Editing an antibody Fv against a winged helix-turn-helix domain

The target was a winged helix-turn-helix DNA-binding domain from Prolixibacteraceae: MARIKDKTEKKIVQFLDENGPSFLGEVVKELKLSYSKGLEHVTQLLSKGIIKHSDPPLQYELNSEQK

The starting Fv, with its heavy (HC) and light (LC) chains each numbered sequentially: VH: QVQLVQSGAEVKKPGASVKVSCKGSGYNFGKYSHHWVRQAPGQRLEWIGEIFPILRYIKYNQKFKGRVTLTVDISASTAYMELSSLRSEDTAVYYCARAIEGADIPNAFDIWGQGTLVTVSS VL: DVVMTQSPLSLPVTPGEPASISCRSSQSLVSRLGNIYLNWYLQKPGQSPQLLIYGASNRASGVPDRFSGSGSGTDFTLKISRVEAEDVGVYYCMQSLQSPYTFGQGTKVEIK

Predicted complex (target, then binder):
Amino acid sequence: MARIKDKTEKKIVQFLDENGPSFLGEVVKELKLSYSKGLEHVTQLLSKGIIKHSDPPLQYELNSEQK
Amino acid sequence: QVQLVQSGAEVKKPGASVKVSCKGSGYNFGKYSHHWVRQAPGQRLEWIGEIFPILRYIKYNQKFKGRVTLTVDISASTAYMELSSLRSEDTAVYYCARAIEGADIPNAFDIWGQGTLVTVSS
Amino acid sequence: DVVMTQSPLSLPVTPGEPASISCRSSQSLVSRLGNIYLNWYLQKPGQSPQLLIYGASNRASGVPDRFSGSGSGTDFTLKISRVEAEDVGVYYCMQSLQSPYTFGQGTKVEIK
Repeated sequence: MARIKDKTEKKIVQFLDENGPSFLGEVVKELKLSYSKGLEHVTQLLSKGIIKHSDPPLQYELNSEQK
Repeated sequence: QVQLVQSGAEVKKPGASVKVSCKGSGYNFGKYSHHWVRQAPGQRLEWIGEIFPILRYIKYNQKFKGRVTLTVDISASTAYMELSSLRSEDTAVYYCARAIEGADIPNAFDIWGQGTLVTVSS
Repeated sequence: DVVMTQSPLSLPVTPGEPASISCRSSQSLVSRLGNIYLNWYLQKPGQSPQLLIYGASNRASGVPDRFSGSGSGTDFTLKISRVEAEDVGVYYCMQSLQSPYTFGQGTKVEIK
């Protein structure tokens, strides 16, 4: 299981755990991230399998196998 | 100067395919979602689908039931929409658009291409 | 699909007067986090659509402050406080909360 060492990535995971499926714009707005930084971290979390795309419009949610 | 420039008008026969290109400039093409929208004469705008290159995300309007394929060439900053098995009701202006970046939340389309007229006639 | 319904479909106006366009959705356009996924576009004669309002009430860059948007849930309004000749065209609302994204029928604003 991959451990999340990046402070921002931990915040993103916690945000999704608390709020459920969310758009990138919602994540960056609520966590006060730049779009570029948010996209960078979401890309990393996707590549690690920690989050996945939700089925409706481009959203992110926790991967239930990786909590 | 952020812009999207589309390929020229096409005339096709029923049953053929068309591939429309959309070249972006002035921004990092792969870091944005790009959408395709069409407008038939006298009709409302109709969303076809979206592609987000670096997230490897594609979503299609199910109305097109596997007739549409969206692709991207990031190195050329160009998106493509291919529509197959053309019918007369596919006659429309086809637009590409970029979705708004970042904290501007609602997937609004802030940059539009000039449109590509596709005419399908027997 | 979320159905978007605009009224009126035709809106003749006199320059200097206000105009108001309604957009209703068949479902709420508010996310779980309270963000609103309703956008307005203007398509001037012979041009591509251009973004006017995003998130129901936020003006896009370069859009004059005579344009304002309001509403939440299923009922939304675009207002032009004093119509100018350059404001003619077809106004569309669009929802971007659920796939497929869907547009209203359009409201044609023209000088009478």

All structures and changes in binding described here were predicted by computation, and none was confirmed by measurement.

1. HC F52K with LC S31R was predicted to impair binding. In the starting baseline, HC Phe52 lay against target Leu39 and Leu58, and LC Ser31 hydrogen-bonded to target Glu26. The mutant could not be placed reliably. Putting a charged lysine beside two leucines was a plausible cost, but the two edits could not be separated.

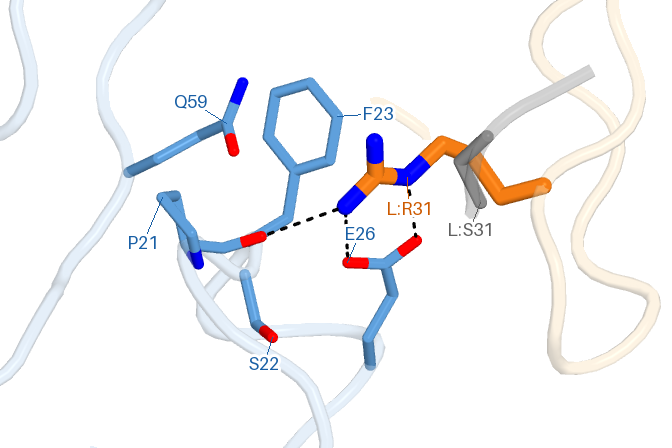
LC S31R near target Pro21, Phe23 and Glu26, with the old side chain in gray, the new one in orange and target residues in blue. These views use one predicted model apiece and draw its polar contacts as dashes; the discussion ignores those that don't recur across predictions.

2. HC A103W with LC L33T reduced modelled target engagement relative to the baseline. HC Ala103, in CDR-H3, had only grazed target Gly25 and Val28, while LC Leu33, in CDR-L1, covered target Phe15, Asn19 and Glu26. No dependable complex emerged, so crowding by the tryptophan and poorer coverage by the short, polar threonine both remained conjectures.

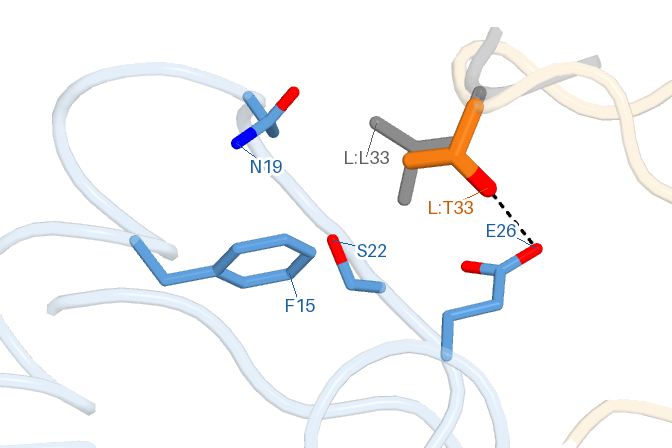
LC L33T beside target Phe15, Asn19, Ser22 and Glu26.

3. Predicted affinity for the HC G102S mutant went down. HC Gly102 made only glancing contact with target Gly25 and Tyr35, and the mutant's position on the target was uncertain. Glycine fits tight spaces and allows unusual backbone angles, and this part of CDR-H3 may have needed either property.

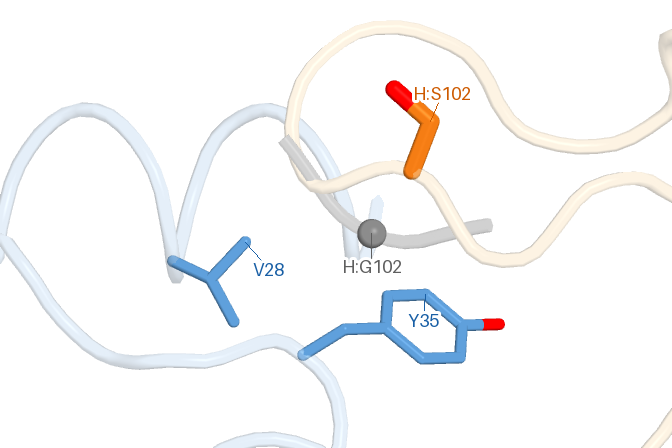
HC G102S with target Val28 and Tyr35.

4. The mutant carrying HC L55V and LC S31R had far higher predicted affinity and became the baseline. In CDR-H2, HC Val55 kept the backbone hydrogen bond to target His53 but leaned on target Leu46, where the leucine had touched target Leu39. LC Arg31 replaced the serine's hydrogen bond to target Glu26 with a salt bridge, lay along target Phe23 and Glu26, and reached the backbone of target Pro21. LC Asn35 and Tyr37 gave up their bonds to that glutamate, while HC Glu101 gained one to the backbone of target Gly25. A long, positive side chain seemed well suited to this aromatic and acidic patch, although the credit belonged to the pair. In hindsight, HC F52K looked the likelier liability in the first mutant.

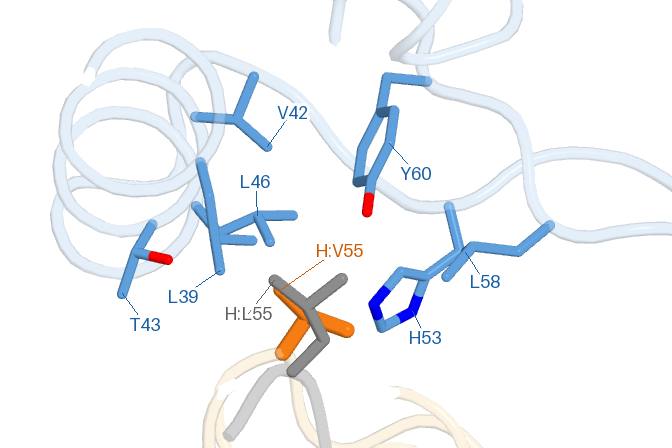
HC L55V among target Leu39, Leu46, His53 and Leu58.

5. With HC F52W, the target was expected to be held far more weakly. The phenylalanine had spanned target Leu39 and Leu58, whereas the tryptophan kept only the latter. HC Glu101 also lost its hydrogen bonds to the backbone of target Leu24 and Gly25, suggesting that the larger ring disturbed the neighbouring loop. New bonds from LC Arg31 to target Gln59 and from LC Arg32 to the backbone of target Pro21 did not compensate.

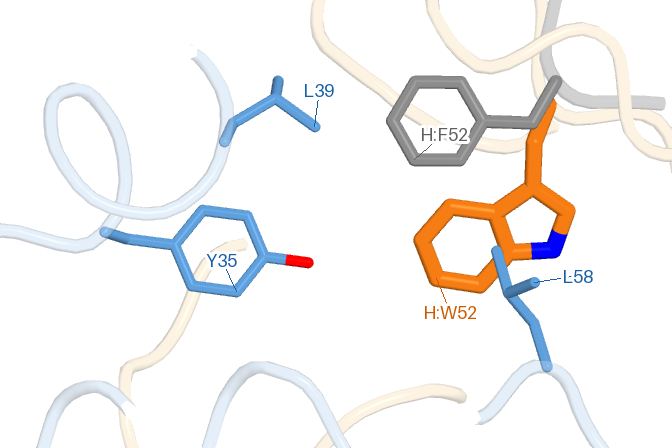
HC F52W beside target Tyr35, Leu39 and Leu58.

6. HC V55L with LC R31T gave a large predicted impairment. HC Leu55 moved from target Leu46 back to Leu39 and lacked the backbone bond to target His53. LC Thr31 still touched target Phe23 and hydrogen-bonded to target Glu26, but the salt bridge and the bond to target Pro21 were gone. Threonine has neither arginine's charge nor its reach, though losses on either chain could have mattered.

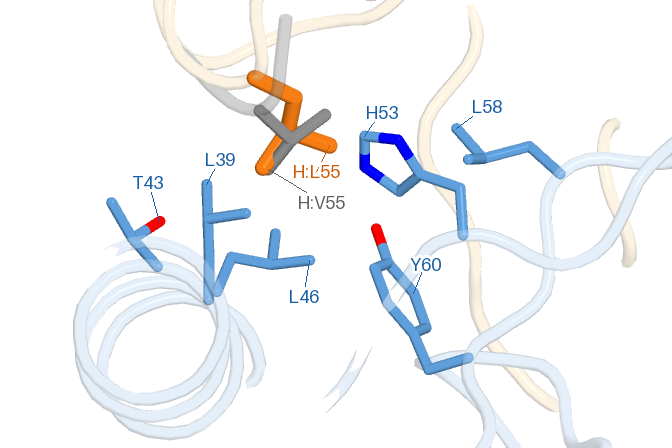
HC V55L with target Leu39, Leu46 and His53.

7. The computed effect of HC A103W alone was reduced engagement. The alanine rested against target Lys29 in this baseline. The tryptophan kept that contact, added target Val28 and Lys32, and hydrogen-bonded to the backbone of target Val28 and Leu33. These richer contacts did not explain the result; accommodating the indole may have strained the loop.

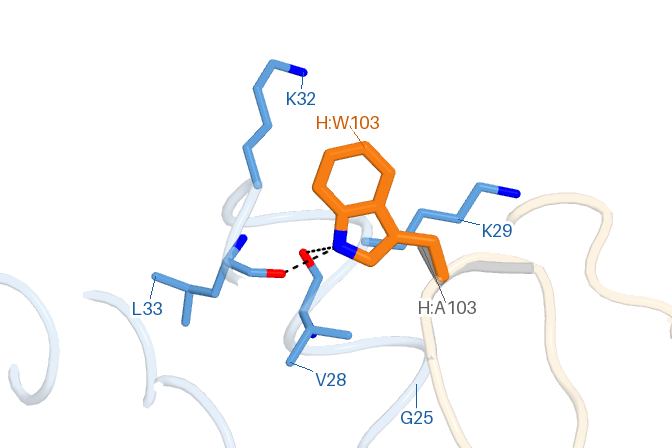
HC A103W near target Val28, Lys29, Lys32 and Leu33.

8. Predicted affinity went up with HC N107P, and the edit joined the baseline. The asparagine in CDR-H3 had scarcely reached target Phe23, whereas the proline packed against it. Proline offers a nonpolar ring that sits well on aromatic side chains, and it also restricts the backbone. Better packing, a stiffer loop or both could have accounted for the gain.

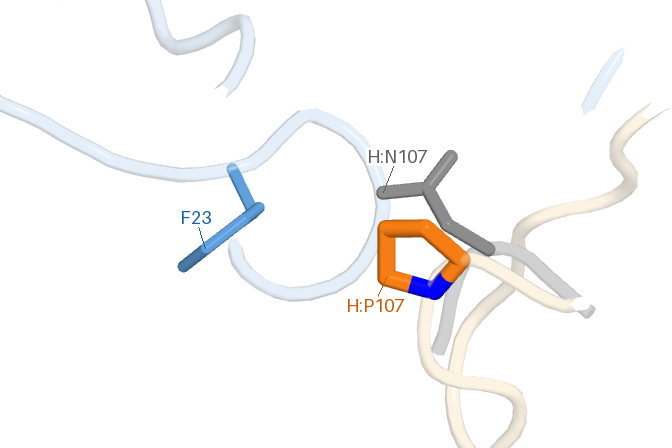
HC N107P next to target Phe23.

9. The LC L33G and LC Y37W mutant had lower computed affinity than the baseline. LC Gly33 preserved the backbone hydrogen bond to target Lys29 but lost the leucine's packing against target Glu26 and Lys29. LC Trp37 kept the tyrosine's contact with target Phe23 and added target Glu26, while LC Arg32 lost a bond to the backbone of target Asn19. A larger ring nearby apparently did not make up for the missing leucine, and may have carried its own cost.

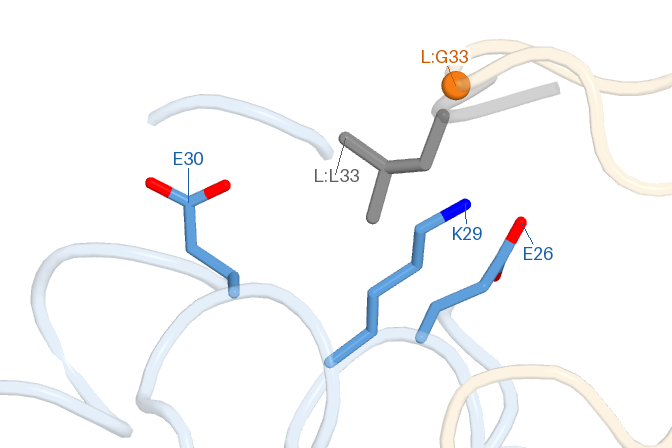
LC L33G alongside target Glu26, Lys29 and Glu30.

10. Had HC E50W and HC F52W been adopted, the predicted hold on the target would have been far weaker. HC Glu50 had just brushed target Leu58, which HC Phe52 contacted along with target Leu39. The mutant gave no trustworthy binding geometry. Two indoles so close together probably overfilled the site, although HC F52W had already been very costly by itself.

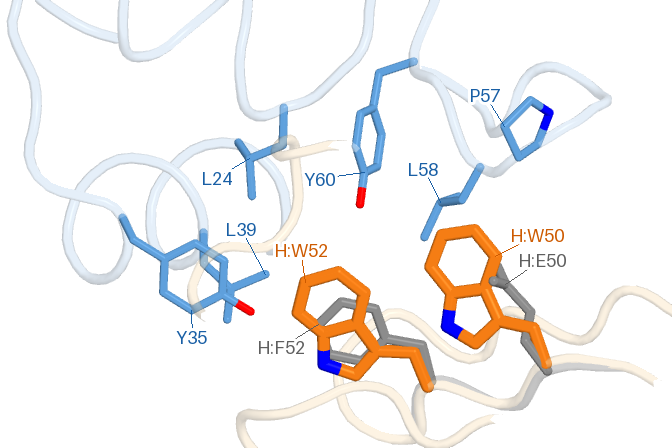
HC E50W and HC F52W laid onto the earlier design's pose, near target Tyr35, Leu39, Pro57 and Leu58.

11. HC F52L with LC Y37G was predicted to impair binding severely. HC Leu52 touched target Leu58 but no longer Leu39, and LC Gly37 lost the tyrosine's contact with target Phe23. HC Glu101 again let go of the backbone of target Leu24 and Gly25. New contacts, including HC Pro106 against target Phe23, were not enough. Both a larger and a smaller residue at HC position 52 had now coincided with the same losses, hinting at a close fit for phenylalanine, though the missing LC ring could also have contributed.

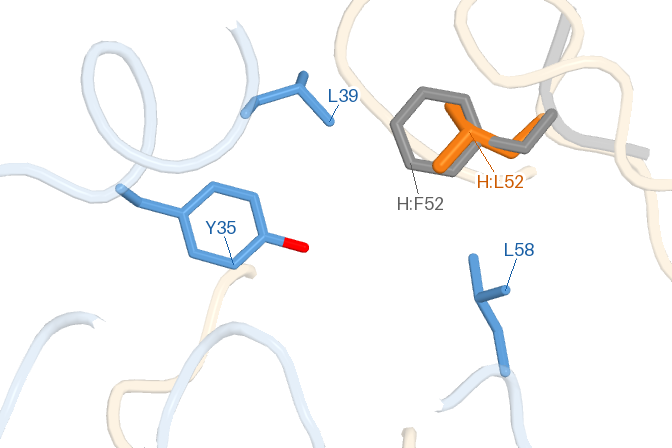
HC F52L with target Tyr35, Leu39 and Leu58.

12. HC A103T reduced modelled engagement relative to the baseline. The threonine added target Val28 to the alanine's contact with target Lys29. Elsewhere, HC Glu101 gained packing against target Tyr35, but HC Lys31 lost its backbone bond to that residue and HC Pro107 came away from target Phe23. Even modest bulk here may have shifted CDR-H3 at the expense of other contacts.

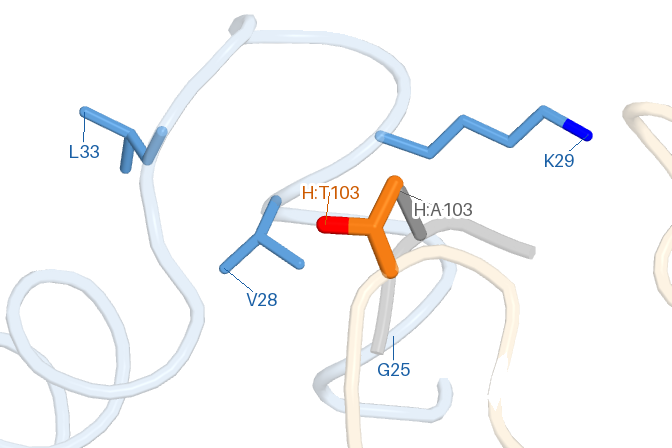
HC A103T near target Gly25, Val28 and Lys29.

13. Predicted affinity fell for the HC V55I and HC A103V mutant. HC Ile55 retained target Leu46 and the backbone bond to target His53, and extended to target Leu58 and Tyr60. HC Val103 touched target Val28 as well as Lys29. The contacts gave no clear reason for the decline, but it was consistent with the other enlargements of HC Ala103, leaving the isoleucine's own effect unresolved.

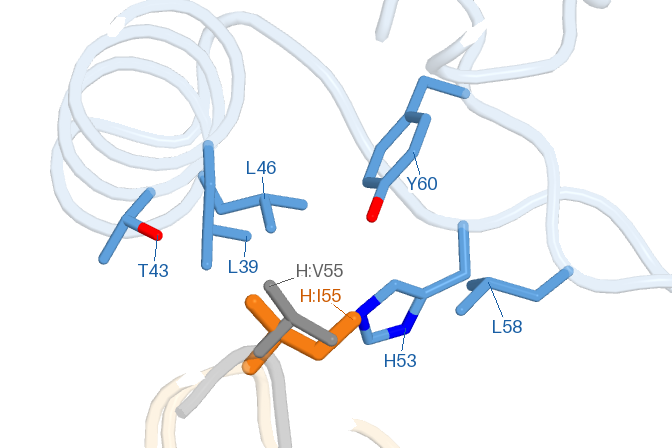
HC V55I among target Leu46, His53, Leu58 and Tyr60.

14. The mutant with HC V55L and LC R31S, which restored both starting residues, had lower expected affinity than the baseline. HC Leu55 touched target Leu39 and His53 but lost target Leu46 and the backbone hydrogen bond. LC Ser31, Asn35 and Tyr37 all hydrogen-bonded to target Glu26 again, while the arginine's salt bridge, packing and bond to target Pro21 disappeared. This supported the valine and arginine pair without showing which mattered more.

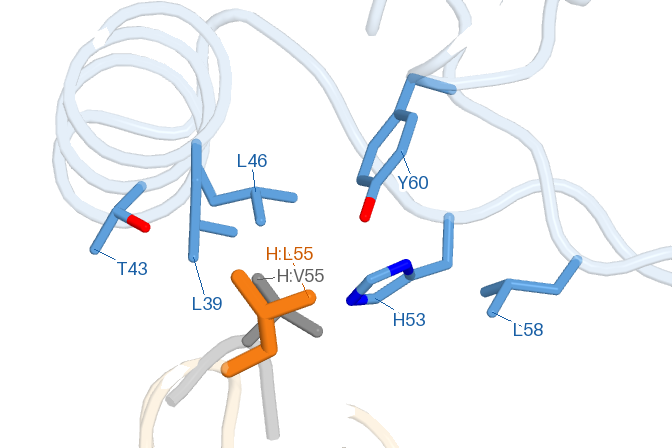
HC V55L beside target Leu39, Thr43, Leu46 and His53.

15. With HC G102S, now made in the updated baseline, the target was predicted to be held more weakly. Like the glycine, the serine only skimmed target Gly25 and Val28, and it added a faint touch on target Tyr35. Two residues along, HC Asp104 lost its salt bridge to target Lys29. The glycine's value therefore seemed to lie in the loop shape it allowed.

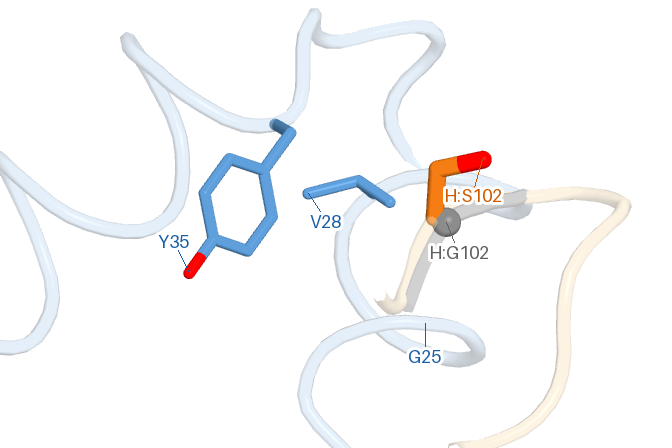
HC G102S near target Gly25, Val28 and Tyr35.

16. HC Y57R with HC F109L improved computed engagement, and both edits entered the baseline. HC Tyr57 had rested on target His53 and Leu58. The arginine kept the histidine contact and hydrogen-bonded to the backbone of target Ser54 and Asp55, a natural role for a guanidinium group facing an exposed loop. HC His35, Trp47 and Glu50 closed onto target Pro57. In exchange, HC Lys59 left target Pro56, and the backbone bonds from HC Lys31 to target Tyr35 and LC Leu33 to target Lys29 were lost. HC position 109 made no lasting target contact before or after, but an indirect contribution could not be excluded.

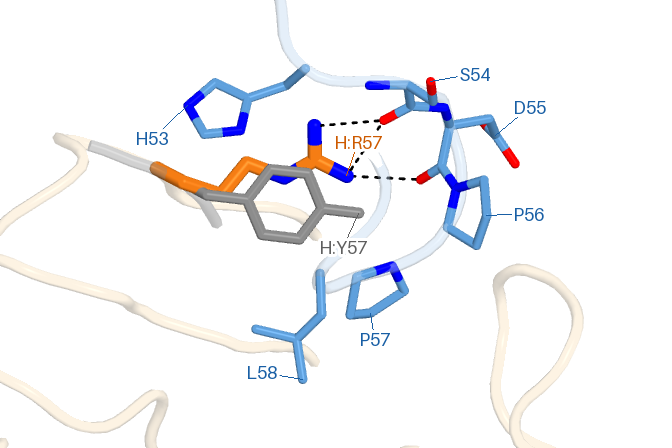
HC Y57R along target residues His53 to Leu58.

17. HC G102N with LC Y37H produced a large predicted loss of binding. HC Gly102 had lightly touched target Gly25 and Tyr35, while LC Tyr37 lay against target Phe23 and hydrogen-bonded to target Glu26. The mutant complex was too uncertain to interpret. Asparagine may have disturbed CDR-H3 as serine seemed to, and the shorter histidine may have been unable to make both of the tyrosine's contacts.

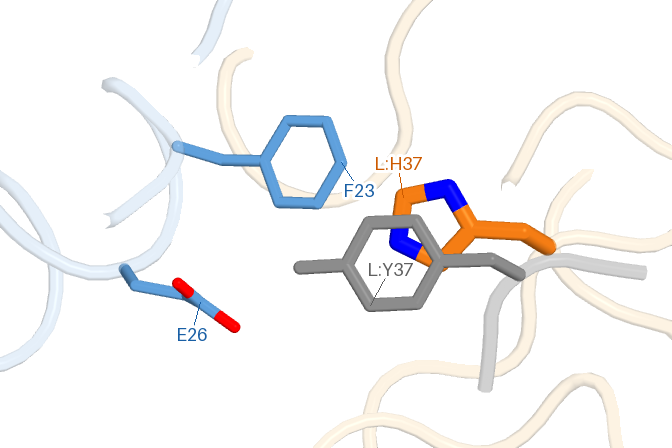
LC Y37H with target Phe23 and Glu26.

The best design overall was mutant 16, which carried HC L55V, Y57R, N107P and F109L together with LC S31R. Its interface was modelled with confidence, and it was predicted to bind far better than the starting Fv.

Its sequence was: VH: QVQLVQSGAEVKKPGASVKVSCKGSGYNFGKYSHHWVRQAPGQRLEWIGEIFPIVRRIKYNQKFKGRVTLTVDISASTAYMELSSLRSEDTAVYYCARAIEGADIPPALDIWGQGTLVTVSS VL: DVVMTQSPLSLPVTPGEPASISCRSSQSLVRRLGNIYLNWYLQKPGQSPQLLIYGASNRASGVPDRFSGSGSGTDFTLKISRVEAEDVGVYYCMQSLQSPYTFGQGTKVEIK

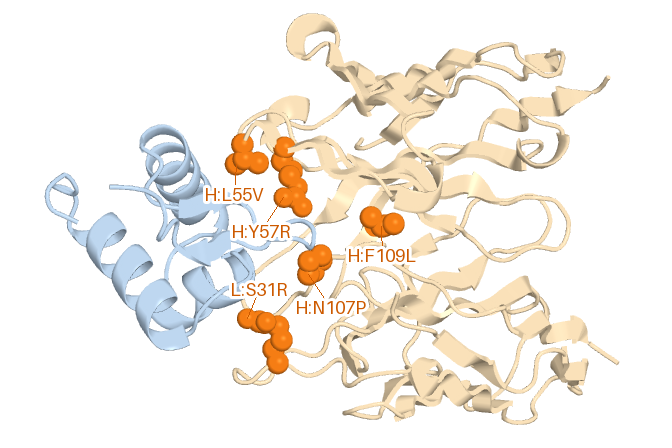
The whole final complex, with the target in pale blue, the binder in pale orange and side chains that differ from the start as orange spheres.

In CDR-H2, the predictions favoured closely fitted hydrophobic side chains: HC Phe52 across target Leu39 and Leu58, and HC Val55 against target Leu46, with its backbone bonded to target His53. They preferred positive side chains beside the adjoining target loop, where HC Arg57 bound the backbone and the unedited HC Lys59 paired with target Asp55. Around target Phe23 and Glu26, they favoured a long cation at LC position 31, a compact nonpolar ring at HC position 107, and retention of LC Leu33 and Tyr37. Of the adopted edits, only HC N107P was tested alone.

The predictions also favoured keeping HC Gly102 and Ala103 small, probably to preserve the loop that presented HC Glu101 to the backbone of target Leu24 and Gly25, and HC Asp104 to target Lys29. They argued against enlarging either small residue, replacing HC Phe52, or trimming the CDR-L1 side chains, although that trimming was only tried alongside other edits. Extra contacts from a bulkier side chain were repeatedly not enough to improve predicted binding to this target.